How a Two-Helix Binder Meets a Type III Secretion Effector

Our target is a type III secretion effector protein from Pseudomonas, or perhaps one domain of it; effectors of this kind are proteins that bacteria inject into host cells. The binder is a small protein of 63 residues. Every structure and every verdict below is computed, and no experiment stands behind them.

Target sequence: MAVLLTAEQMRHTKASNAFQIQNPEQVTNKFTITEESKASDTLKLRKQESIDELKDFLKDYDMTSITTNELKKVGRRLYENDVIDGEAFHMFISGLGAFDANGQQSETDVKYNAIALFNEKLEDYLSFLDSRPDVKRSQGIPEYVQGMFAANHAINALAFFVNSSRSDLSIEERA

Starting binder sequence: MKRIRKLKEKAKEQFEEIMEAIQEFLKKNGDDDDDDEEARLISFLKDMAFEIYNFIEDLEEDQ

Folding the sequences together gives this model.
Amino acid sequence: MAVLLTAEQMRHTKASNAFQIQNPEQVTNKFTITEESKASDTLKLRKQESIDELKDFLKDYDMTSITTNELKKVGRRLYENDVIDGEAFHMFISGLGAFDANGQQSETDVKYNAIALFNEKLEDYLSFLDSRPDVKRSQGIPEYVQGMFAANHAINALAFFVNSSRSDLSIEERA
Amino acid sequence: MKRIRKLKEKAKEQFEEIMEAIQEFLKKNGDDDDDDEEARLISFLKDMAFEIYNFIEDLEEDQ
């Protein structure tokens, strides 16, 4: 199989563990969003009903404790509804380097802090690119890193709405 | 669906570019096992390639 041949060329190393998060309790970083207008602009949400629909969808998720399978569902819903672009979308479903020795996604039901993971993966990629200018000239690698920026903006906007939803979920009528 | 097909084609192009870069680095440096920086570069590129490959696989499985 053509794909398997490619994976065999890459399979000589140990399984990748993308969940080695240095700061697993960190919920803020340079992408943290604290204002609804910024979160709305990031996710291109213009109408209150679109925001309300997003909050309802997100009510059972927590970006600081989420599995790869859950993150895929979130990313796919957002992409299908044009809330995020393809650049951000791929990071939500790629498994972020959690692969077995055969290159297949692994530990897809393990919870992790995706806010910390997204940021630390981007920082690792940027640090590596700064140390290797020859790699920066490849077309695909800079575009991949640009997608990681977009994904970091997106997941922090989602975290804002998750936190805002928790505050707003006591909006039942004073019956 | 047209957006998913275009996204897959772009991801396949990225994957091919990264695989070509890996092969180029392997040819130039061979299997030199005492160069930690080169081994780290190859491992980094392989992780990126796996991420893109799994992205493509996920898009195809939801059809």

How does the starting design sit? Two binder helices, joined by a loop rich in aspartate, lie against the target. Early in helix 1, the binder's Arg3 pairs with the target's Asp82, and Leu7 rests on Tyr79, Gly86 and Phe89. Further along, Glu17 reaches Gln139 and Gly140. Helix 2 begins near the target's Arg132 and Phe128, passes Tyr125, Tyr144 and Phe99, and ends beside Phe89, Ile93 and Arg76. Each trial changes the best design so far, and its substitutions are kept only if the result is predicted to be better.

What happens to predicted binding when asparagine 54 goes to phenylalanine and aspartate 58 to glycine, both in helix 2? It erodes, and the starting design stands. Asn54 had hydrogen-bonded to the backbone of the target's Gly103 and Gln105, while Asp58 had formed salt bridges with Lys72 and Arg76. Neither new residue is placed with confidence, so the contacts can't settle the cause. One plausible reason is that neither side chain can replace those polar links.

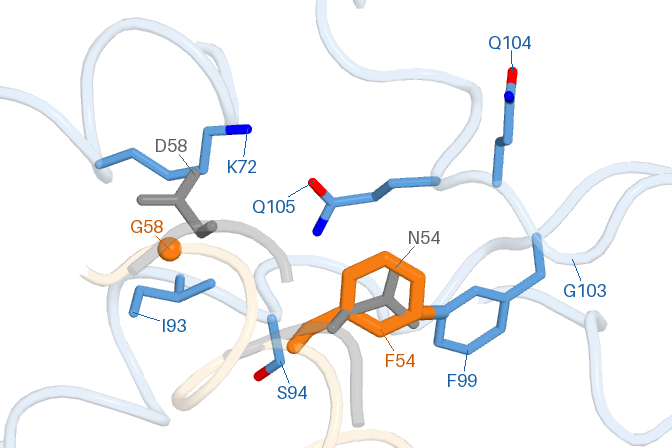
Asparagine 54 to phenylalanine and aspartate 58 to glycine, near the target's Arg-side and loop residues Lys72, Ile93, Phe99, Gly103 and Gln105, with the old side chains gray, the new ones orange and the target's residues blue. Only one of the repeated predictions is pictured each time, with dashes for its possible hydrogen bonds; the discussion ignores those that don't recur across predictions.

Is methionine 48 to isoleucine, in the middle of helix 2, favourable or unfavourable? Favourable, by prediction, and the substitution is carried forward. Met48 touched the target's Tyr125, Ile141 and Tyr144; Ile48 keeps the two tyrosines but gives up Ile141. Nearby, the binder's Phe44 gains Leu129, while Glu51 loses a hydrogen bond to the backbone of Gly97. Perhaps the compact, branched side chain suits the space between the tyrosines, though the contact list alone doesn't prove it.

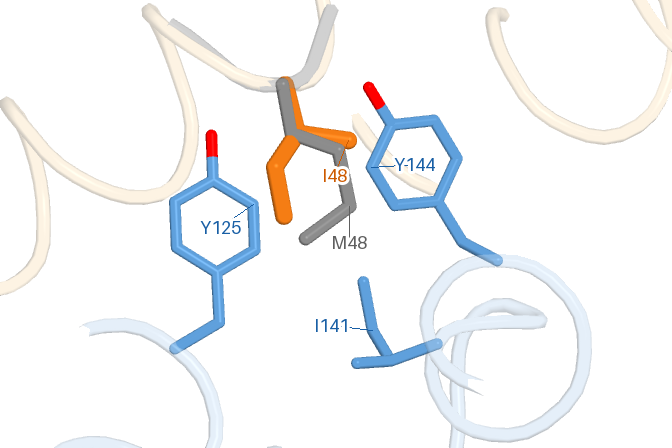
Methionine 48 to isoleucine, beside the target's Tyr125, Ile141 and Tyr144.

Could alanine 21 to phenylalanine, in helix 1, together with leucine 45 to phenylalanine, in helix 2, cost the binder some of its grip? Yes, the grip is predicted to loosen, and both are dropped. Phe21 finds no lasting contact with the target, just like the alanine before it. Phe45 does gain Val135 and Ile141, yet Phe44 loses Leu129. The extra bulk may disturb its surroundings, but the contacts don't really explain the result.

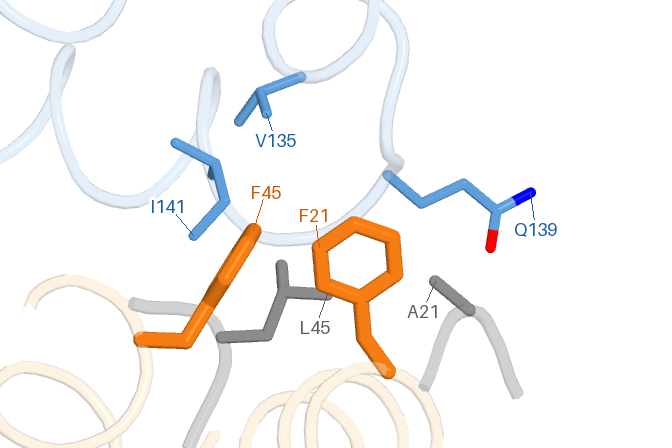
Leucine 45 to phenylalanine and alanine 21 to phenylalanine, near the target's Val135, Gln139 and Ile141.

What verdict goes to isoleucine 4 to phenylalanine and glutamate 17 to glutamine, in helix 1, with phenylalanine 50 to isoleucine, in helix 2? Favourable: predicted binding goes up, and all three are kept. Phe4 adds the target's Phe89 to the older contact with Tyr79. Gln17 stays against Gln139. Ile50 holds Phe99 and Gly103 and adds Met10. The wider apolar contact may help, but the three arrive together, so none can claim the credit.

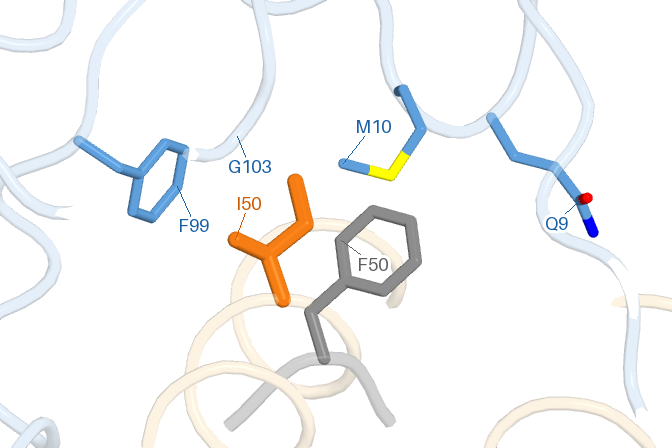
Phenylalanine 50 to isoleucine, near the target's Gln9, Met10, Phe99 and Gly103.

Is the pair glutamate 38 to alanine and phenylalanine 55 to glutamate, both in helix 2, likely to strengthen binding? No, it is predicted to weaken it greatly, and the best design so far is unchanged. Ala38 loses the salt bridge to the target's Arg132. Glu55 still lies near His90 and Ile93 but no longer covers Phe89. A likely reason is that a charged side chain makes a poor partner for that apolar patch, though the lost salt bridge could share the blame.

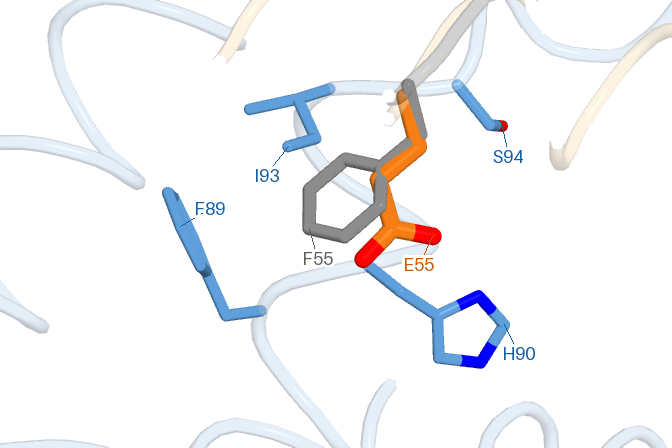
Phenylalanine 55 to glutamate, near the target's Phe89, His90, Ile93 and Ser94.

How do phenylalanine 15 to threonine, in helix 1, and lysine 46 to leucine and glutamate 51 to valine, in helix 2, change binding? They are predicted to erode it, and all three are dropped. Thr15 loses the target's Leu5, and position 46 has no lasting contact either way. Val51 keeps its backbone hydrogen bond to Ser94, but the side chain's links to Lys121, Tyr144 and the backbone of Gly97 are gone. Valine can form neither salt bridges nor side-chain hydrogen bonds, which probably matters here, although the trial can't isolate it.

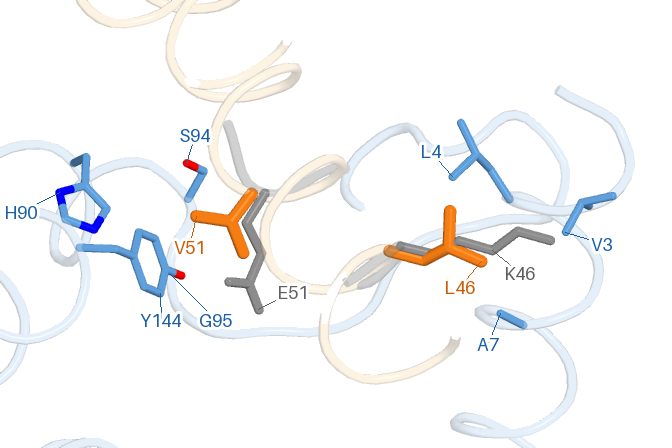
Glutamate 51 to valine and lysine 46 to leucine, near the target's Val3, Ser94, Gly95 and Tyr144.

Are isoleucine 48 to asparagine and isoleucine 52 to valine, neighbours on one face of helix 2, favourable or unfavourable? Unfavourable, and by a large predicted margin, so both isoleucines stay. Ile48 had rested on the target's Tyr125 and Tyr144, and Ile52 on His90 and Tyr144. The new side chains are not placed reliably. A polar asparagine seems ill suited to a site between aromatic rings, but this trial alone can't separate it from the valine.

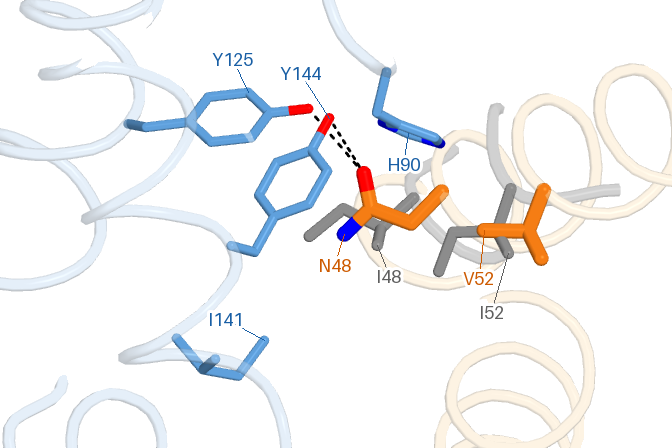
Isoleucine 48 to asparagine and isoleucine 52 to valine, near the target's His90, Tyr125, Ile141 and Tyr144.

Could aspartate 47 to glutamine, in helix 2, cost the binder some of its grip? No, the grip is predicted to stay about as before, and the aspartate is retained. Asp47 hydrogen-bonded to the target's His12 and touched Phe99. Gln47 also touches Phe99 and hydrogen-bonds to Ser16 instead. One polar link seems to stand in for another.

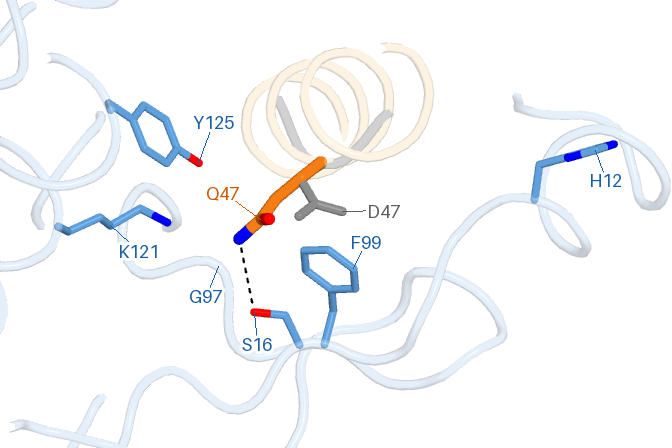
Aspartate 47 to glutamine, near the target's His12, Ser16 and Phe99.

What verdict would you give phenylalanine 25 to lysine, late in helix 1, with phenylalanine 44 to valine and lysine 46 to arginine, in helix 2? Unfavourable: predicted binding goes down, and none is kept. Phe25 had touched the target's Asp134 and Val135, whereas Lys25 sits close to the positive Arg132. Val44 keeps Tyr125 and Phe128 but loses Leu129 and Val135. Arg46 gains Thr13, while Glu51 loses its salt bridge to Lys121. Charge repulsion and a smaller apolar surface are both reasonable suspects.

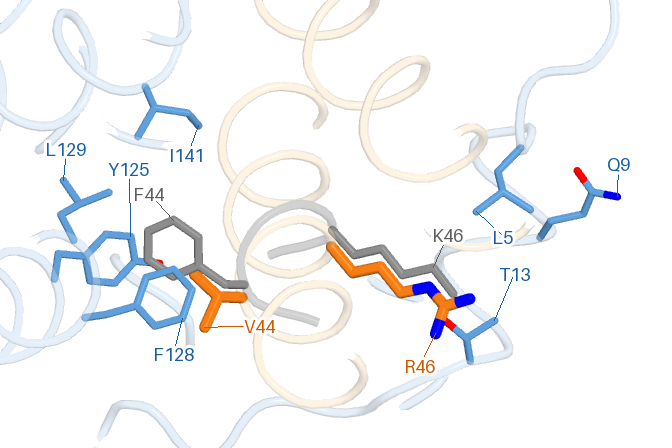
Phenylalanine 44 to valine and lysine 46 to arginine, near the target's Thr13, Tyr125, Phe128 and Leu129.

Are isoleucine 18 to histidine, in helix 1, and asparagine 54 to leucine, in helix 2, likely to strengthen binding? Probably not; the prediction is much worse, and both are dropped. His18 keeps the same target neighbours, Gly140 and Ile141. Leu54 touches Phe99, Gln104 and Gln105 but loses the hydrogen bond to the backbone of Gly103. Leucine's side chain can't form that bond, which may be part of the reason, though histidine's share is unknown.

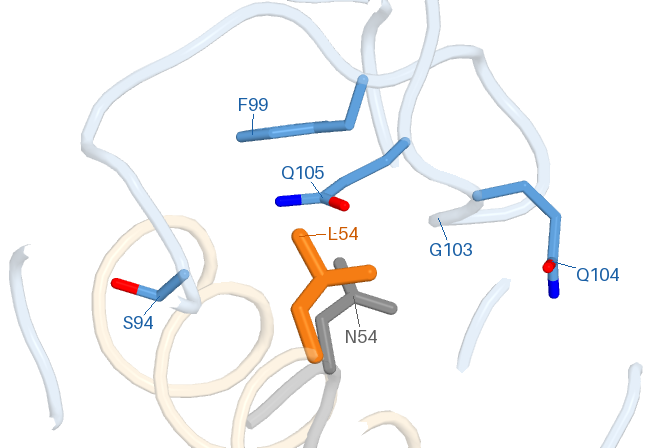
Asparagine 54 to leucine, near the target's Phe99, Gly103, Gln104 and Gln105.

What do lysine 46 to arginine and aspartate 58 to tyrosine, both in helix 2, do to binding? They are predicted to boost it, and both are carried forward. Arg46 only grazes the target's Met10 and Thr13. Asp58 had salt bridges to Lys72 and Arg76 and lay against Ile93; Tyr58 hydrogen-bonds to Arg76 and covers both Phe89 and Ile93. Tyrosine combines an aromatic ring with a polar group, which may suit this mixed site, but the two substitutions are not tested apart.

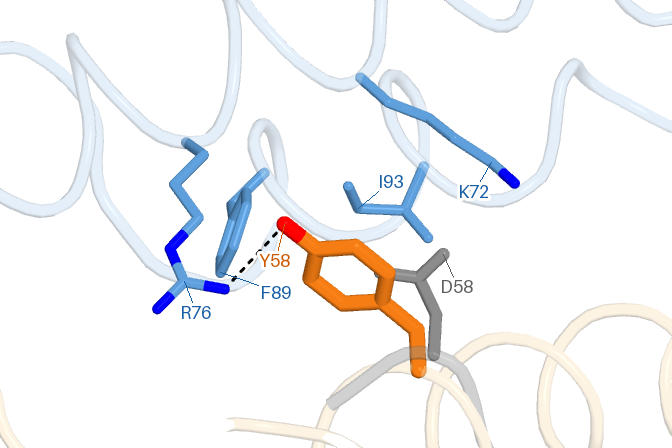
Aspartate 58 to tyrosine, near the target's Lys72, Arg76, Phe89 and Ile93.

Is glutamate 20 to serine, in helix 1, with phenylalanine 44 to glycine, in helix 2, favourable or unfavourable? Unfavourable, according to the prediction, and both are dropped. Position 20 has no lasting target contact before or after. Phe44 had touched Tyr125, Phe128, Leu129 and Val135, and Gly44 touches none of them. Losing a large aromatic side chain is the likelier cause, since glycine has nothing to put in its place.

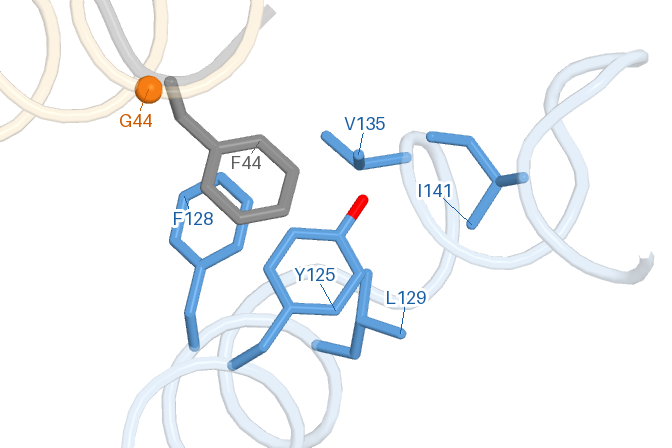
Phenylalanine 44 to glycine, near the target's Tyr125, Phe128, Leu129 and Val135.

Could arginine 3 to lysine, near the start of helix 1, cost the binder some of its grip? No, the predicted grip is about the same, and the arginine stays. Here Arg3 only brushes the target's Tyr79. Lys3 forms a salt bridge with Glu80 but also comes near the positive Arg76. The attraction and the repulsion may roughly cancel.

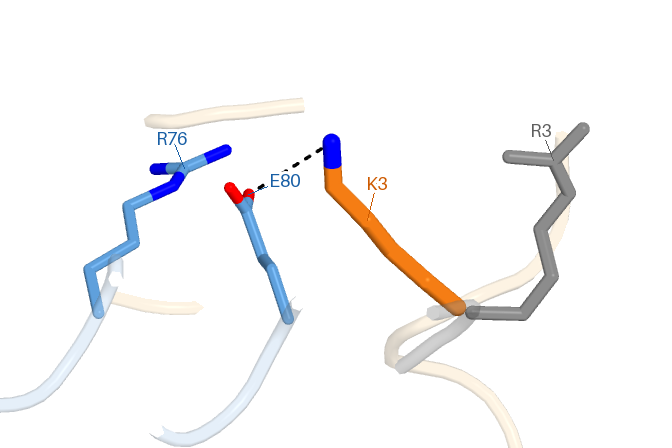
Arginine 3 to lysine, near the target's Arg76 and Glu80.

What verdict goes to glutamine 14 to histidine, in helix 1, with phenylalanine 55 to isoleucine and tyrosine 58 to tryptophan, in helix 2? Neutral: predicted binding is roughly flat, and none is kept. His14 keeps the hydrogen bond to the backbone of the target's Gly140 and adds Glu143 and Tyr144. Ile55 loses Phe89 but holds His90 and Ile93. Trp58 gives up the hydrogen bond to Arg76 yet still covers it, along with Phe89 and Ile93. The new side chains keep much of the old character, so gains and losses may balance.

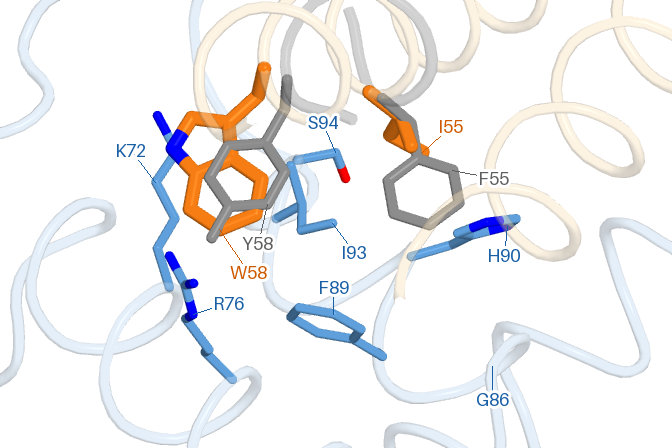
Tyrosine 58 to tryptophan and phenylalanine 55 to isoleucine, near the target's Lys72, Arg76, Phe89, His90 and Ile93.

Are phenylalanine 15 to proline and alanine 21 to glycine, in helix 1, with phenylalanine 55 to glycine, in helix 2, likely to strengthen binding? No, they are predicted to weaken it badly, and the best design so far stands. Gly55 loses the target's Phe89 and His90 and only grazes Ile93. Pro15 touches His90, and Gly21 makes only faint contact with Gln139. The whole binder also shifts on the target. Proline and glycine both tend to disfavour helices, which could contribute, but the three can't be told apart.

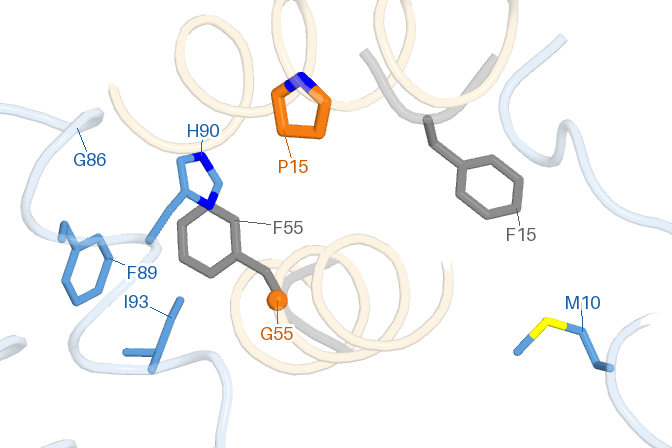
Phenylalanine 55 to glycine and phenylalanine 15 to proline, near the target's Met10, Phe89, His90 and Ile93.

How do glutamine 14 to leucine and isoleucine 18 to leucine, one turn apart in helix 1, change binding? They are predicted to erode it, and both are dropped. Leu14 still touches the target's Gly140 but loses the hydrogen bond to its backbone. Leu18 holds Ile141 and lets go of Gly140. The missing hydrogen bond, which leucine can't supply, is a fair suspect.

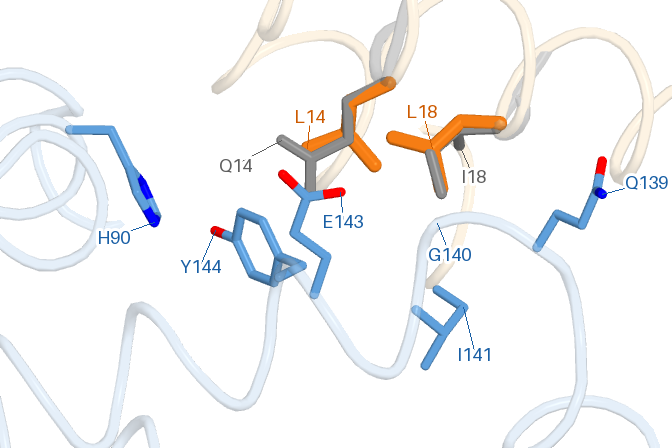
Isoleucine 18 to leucine and glutamine 14 to leucine, near the target's Gln139, Gly140, Ile141 and Glu143.

Is it favourable or unfavourable to take isoleucine 48 to methionine, isoleucine 50 to arginine and isoleucine 52 to tyrosine, all in helix 2? Neither; the prediction is about level, and the isoleucines remain. Met48 regains the target's Ile141 beside Tyr125 and Tyr144. Arg50 loses Met10 and Thr13 but keeps Phe99 and Gly103. Tyr52 keeps His90 and Tyr144. Most of the contact surface survives, which may be why little changes.

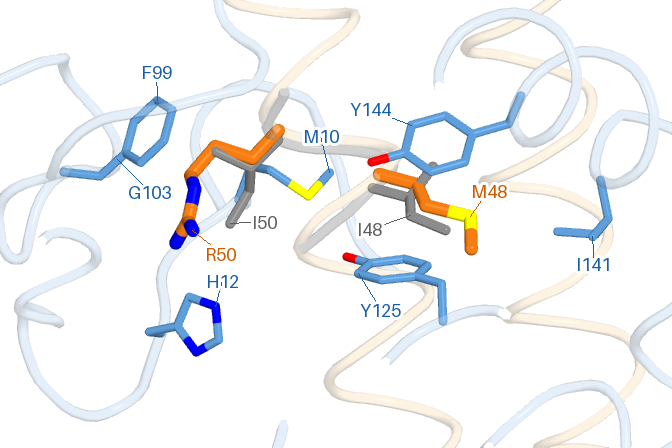
Isoleucine 50 to arginine and isoleucine 48 to methionine, near the target's Met10, Phe99, Gly103, Tyr125 and Tyr144.

Could alanine 21 to leucine, in helix 1, and aspartate 62 to asparagine, near the end of helix 2, cost the binder some of its grip? No, the grip is predicted to tighten, and both are carried forward. Ala21 had only grazed the target's Ser138; Leu21 lies against Ser138 and Ile141. Asn62 replaces a salt bridge to Arg76 with a hydrogen bond. The larger apolar side chain is a plausible source of the gain, though the pair isn't separated.

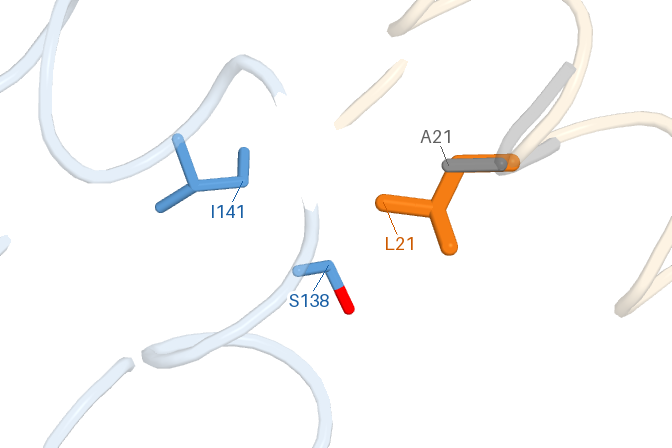
Alanine 21 to leucine, near the target's Ser138 and Ile141.

What verdict would you give arginine 3 to lysine and leucine 7 to glutamate, in helix 1, with isoleucine 52 to valine, in helix 2? Neutral: predicted binding is about flat, and none is kept. Lys3 exchanges the salt bridge with the target's Asp82 for one with Glu80. Glu7 loses Phe89 but gains a hydrogen bond to Tyr79. Val52 keeps both His90 and Tyr144. New polar links may offset the lost apolar contact.

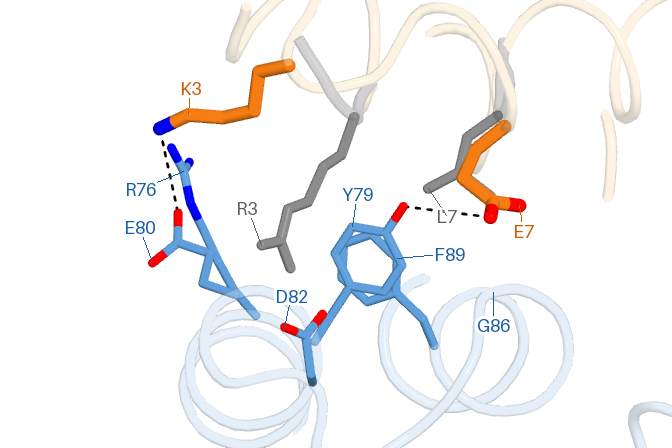
Leucine 7 to glutamate and arginine 3 to lysine, near the target's Arg76, Tyr79, Glu80, Asp82 and Phe89.

So which design is the overall best? It is the one that took in leucine 21 and asparagine 62, on top of phenylalanine 4, glutamine 17, arginine 46, isoleucine 48, isoleucine 50 and tyrosine 58. It is predicted to bind far better than the starting design.

Best binder sequence: MKRFRKLKEKAKEQFEQIMELIQEFLKKNGDDDDDDEEARLISFLRDIAIEIYNFIEYLEENQ

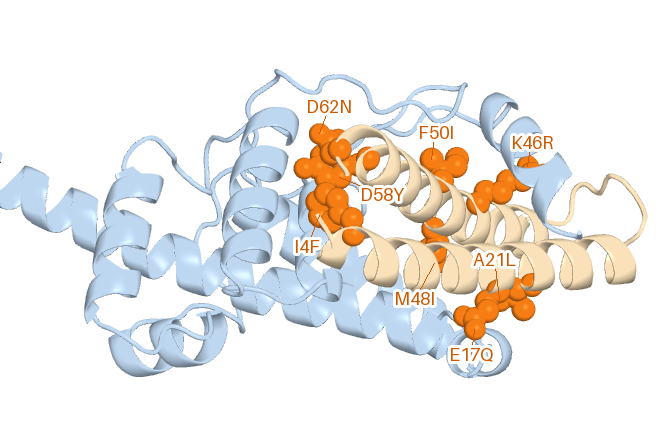
The whole complex, with the target pale blue, the binder pale orange, and the side chains that differ from the starting design shown as orange spheres.

What, then, does this target want from a binder? The predictions favor an apolar core along helix 2. Position 44 sits over Tyr125, Phe128 and Leu129 and seems to want phenylalanine, since valine and glycine both appear in weaker designs. Position 48, between Tyr125 and Tyr144, favors isoleucine; methionine is tolerated in one combination, while asparagine appears in a much weaker one. Position 55, facing Phe89, His90 and Ile93, calls for a sizeable apolar side chain: isoleucine passes in company, but glutamate and glycine both appear in much weaker designs.

Around that core, some positions need polarity. Asparagine 54 reaches the backbone of Gly103, and both apolar replacements come with losses. Position 58 favors an aromatic side chain able to cover Phe89 and Ile93 near Arg76. On helix 1, position 21 seems to suit leucine, with phenylalanine and glycine both in weaker combinations, and position 14 does well with a side chain that can hydrogen-bond to the backbone of Gly140.

Other places look forgiving. Position 47 accepts aspartate or glutamine, position 3 accepts arginine or lysine, and positions 7, 50 and 52 tolerate some changes in company. What the predictions advise against is putting charge or glycine at position 55, shrinking position 44, or giving up the hydrogen bond at position 54. Most of these lessons come from substitutions made together, so treat them as strong hints rather than proof.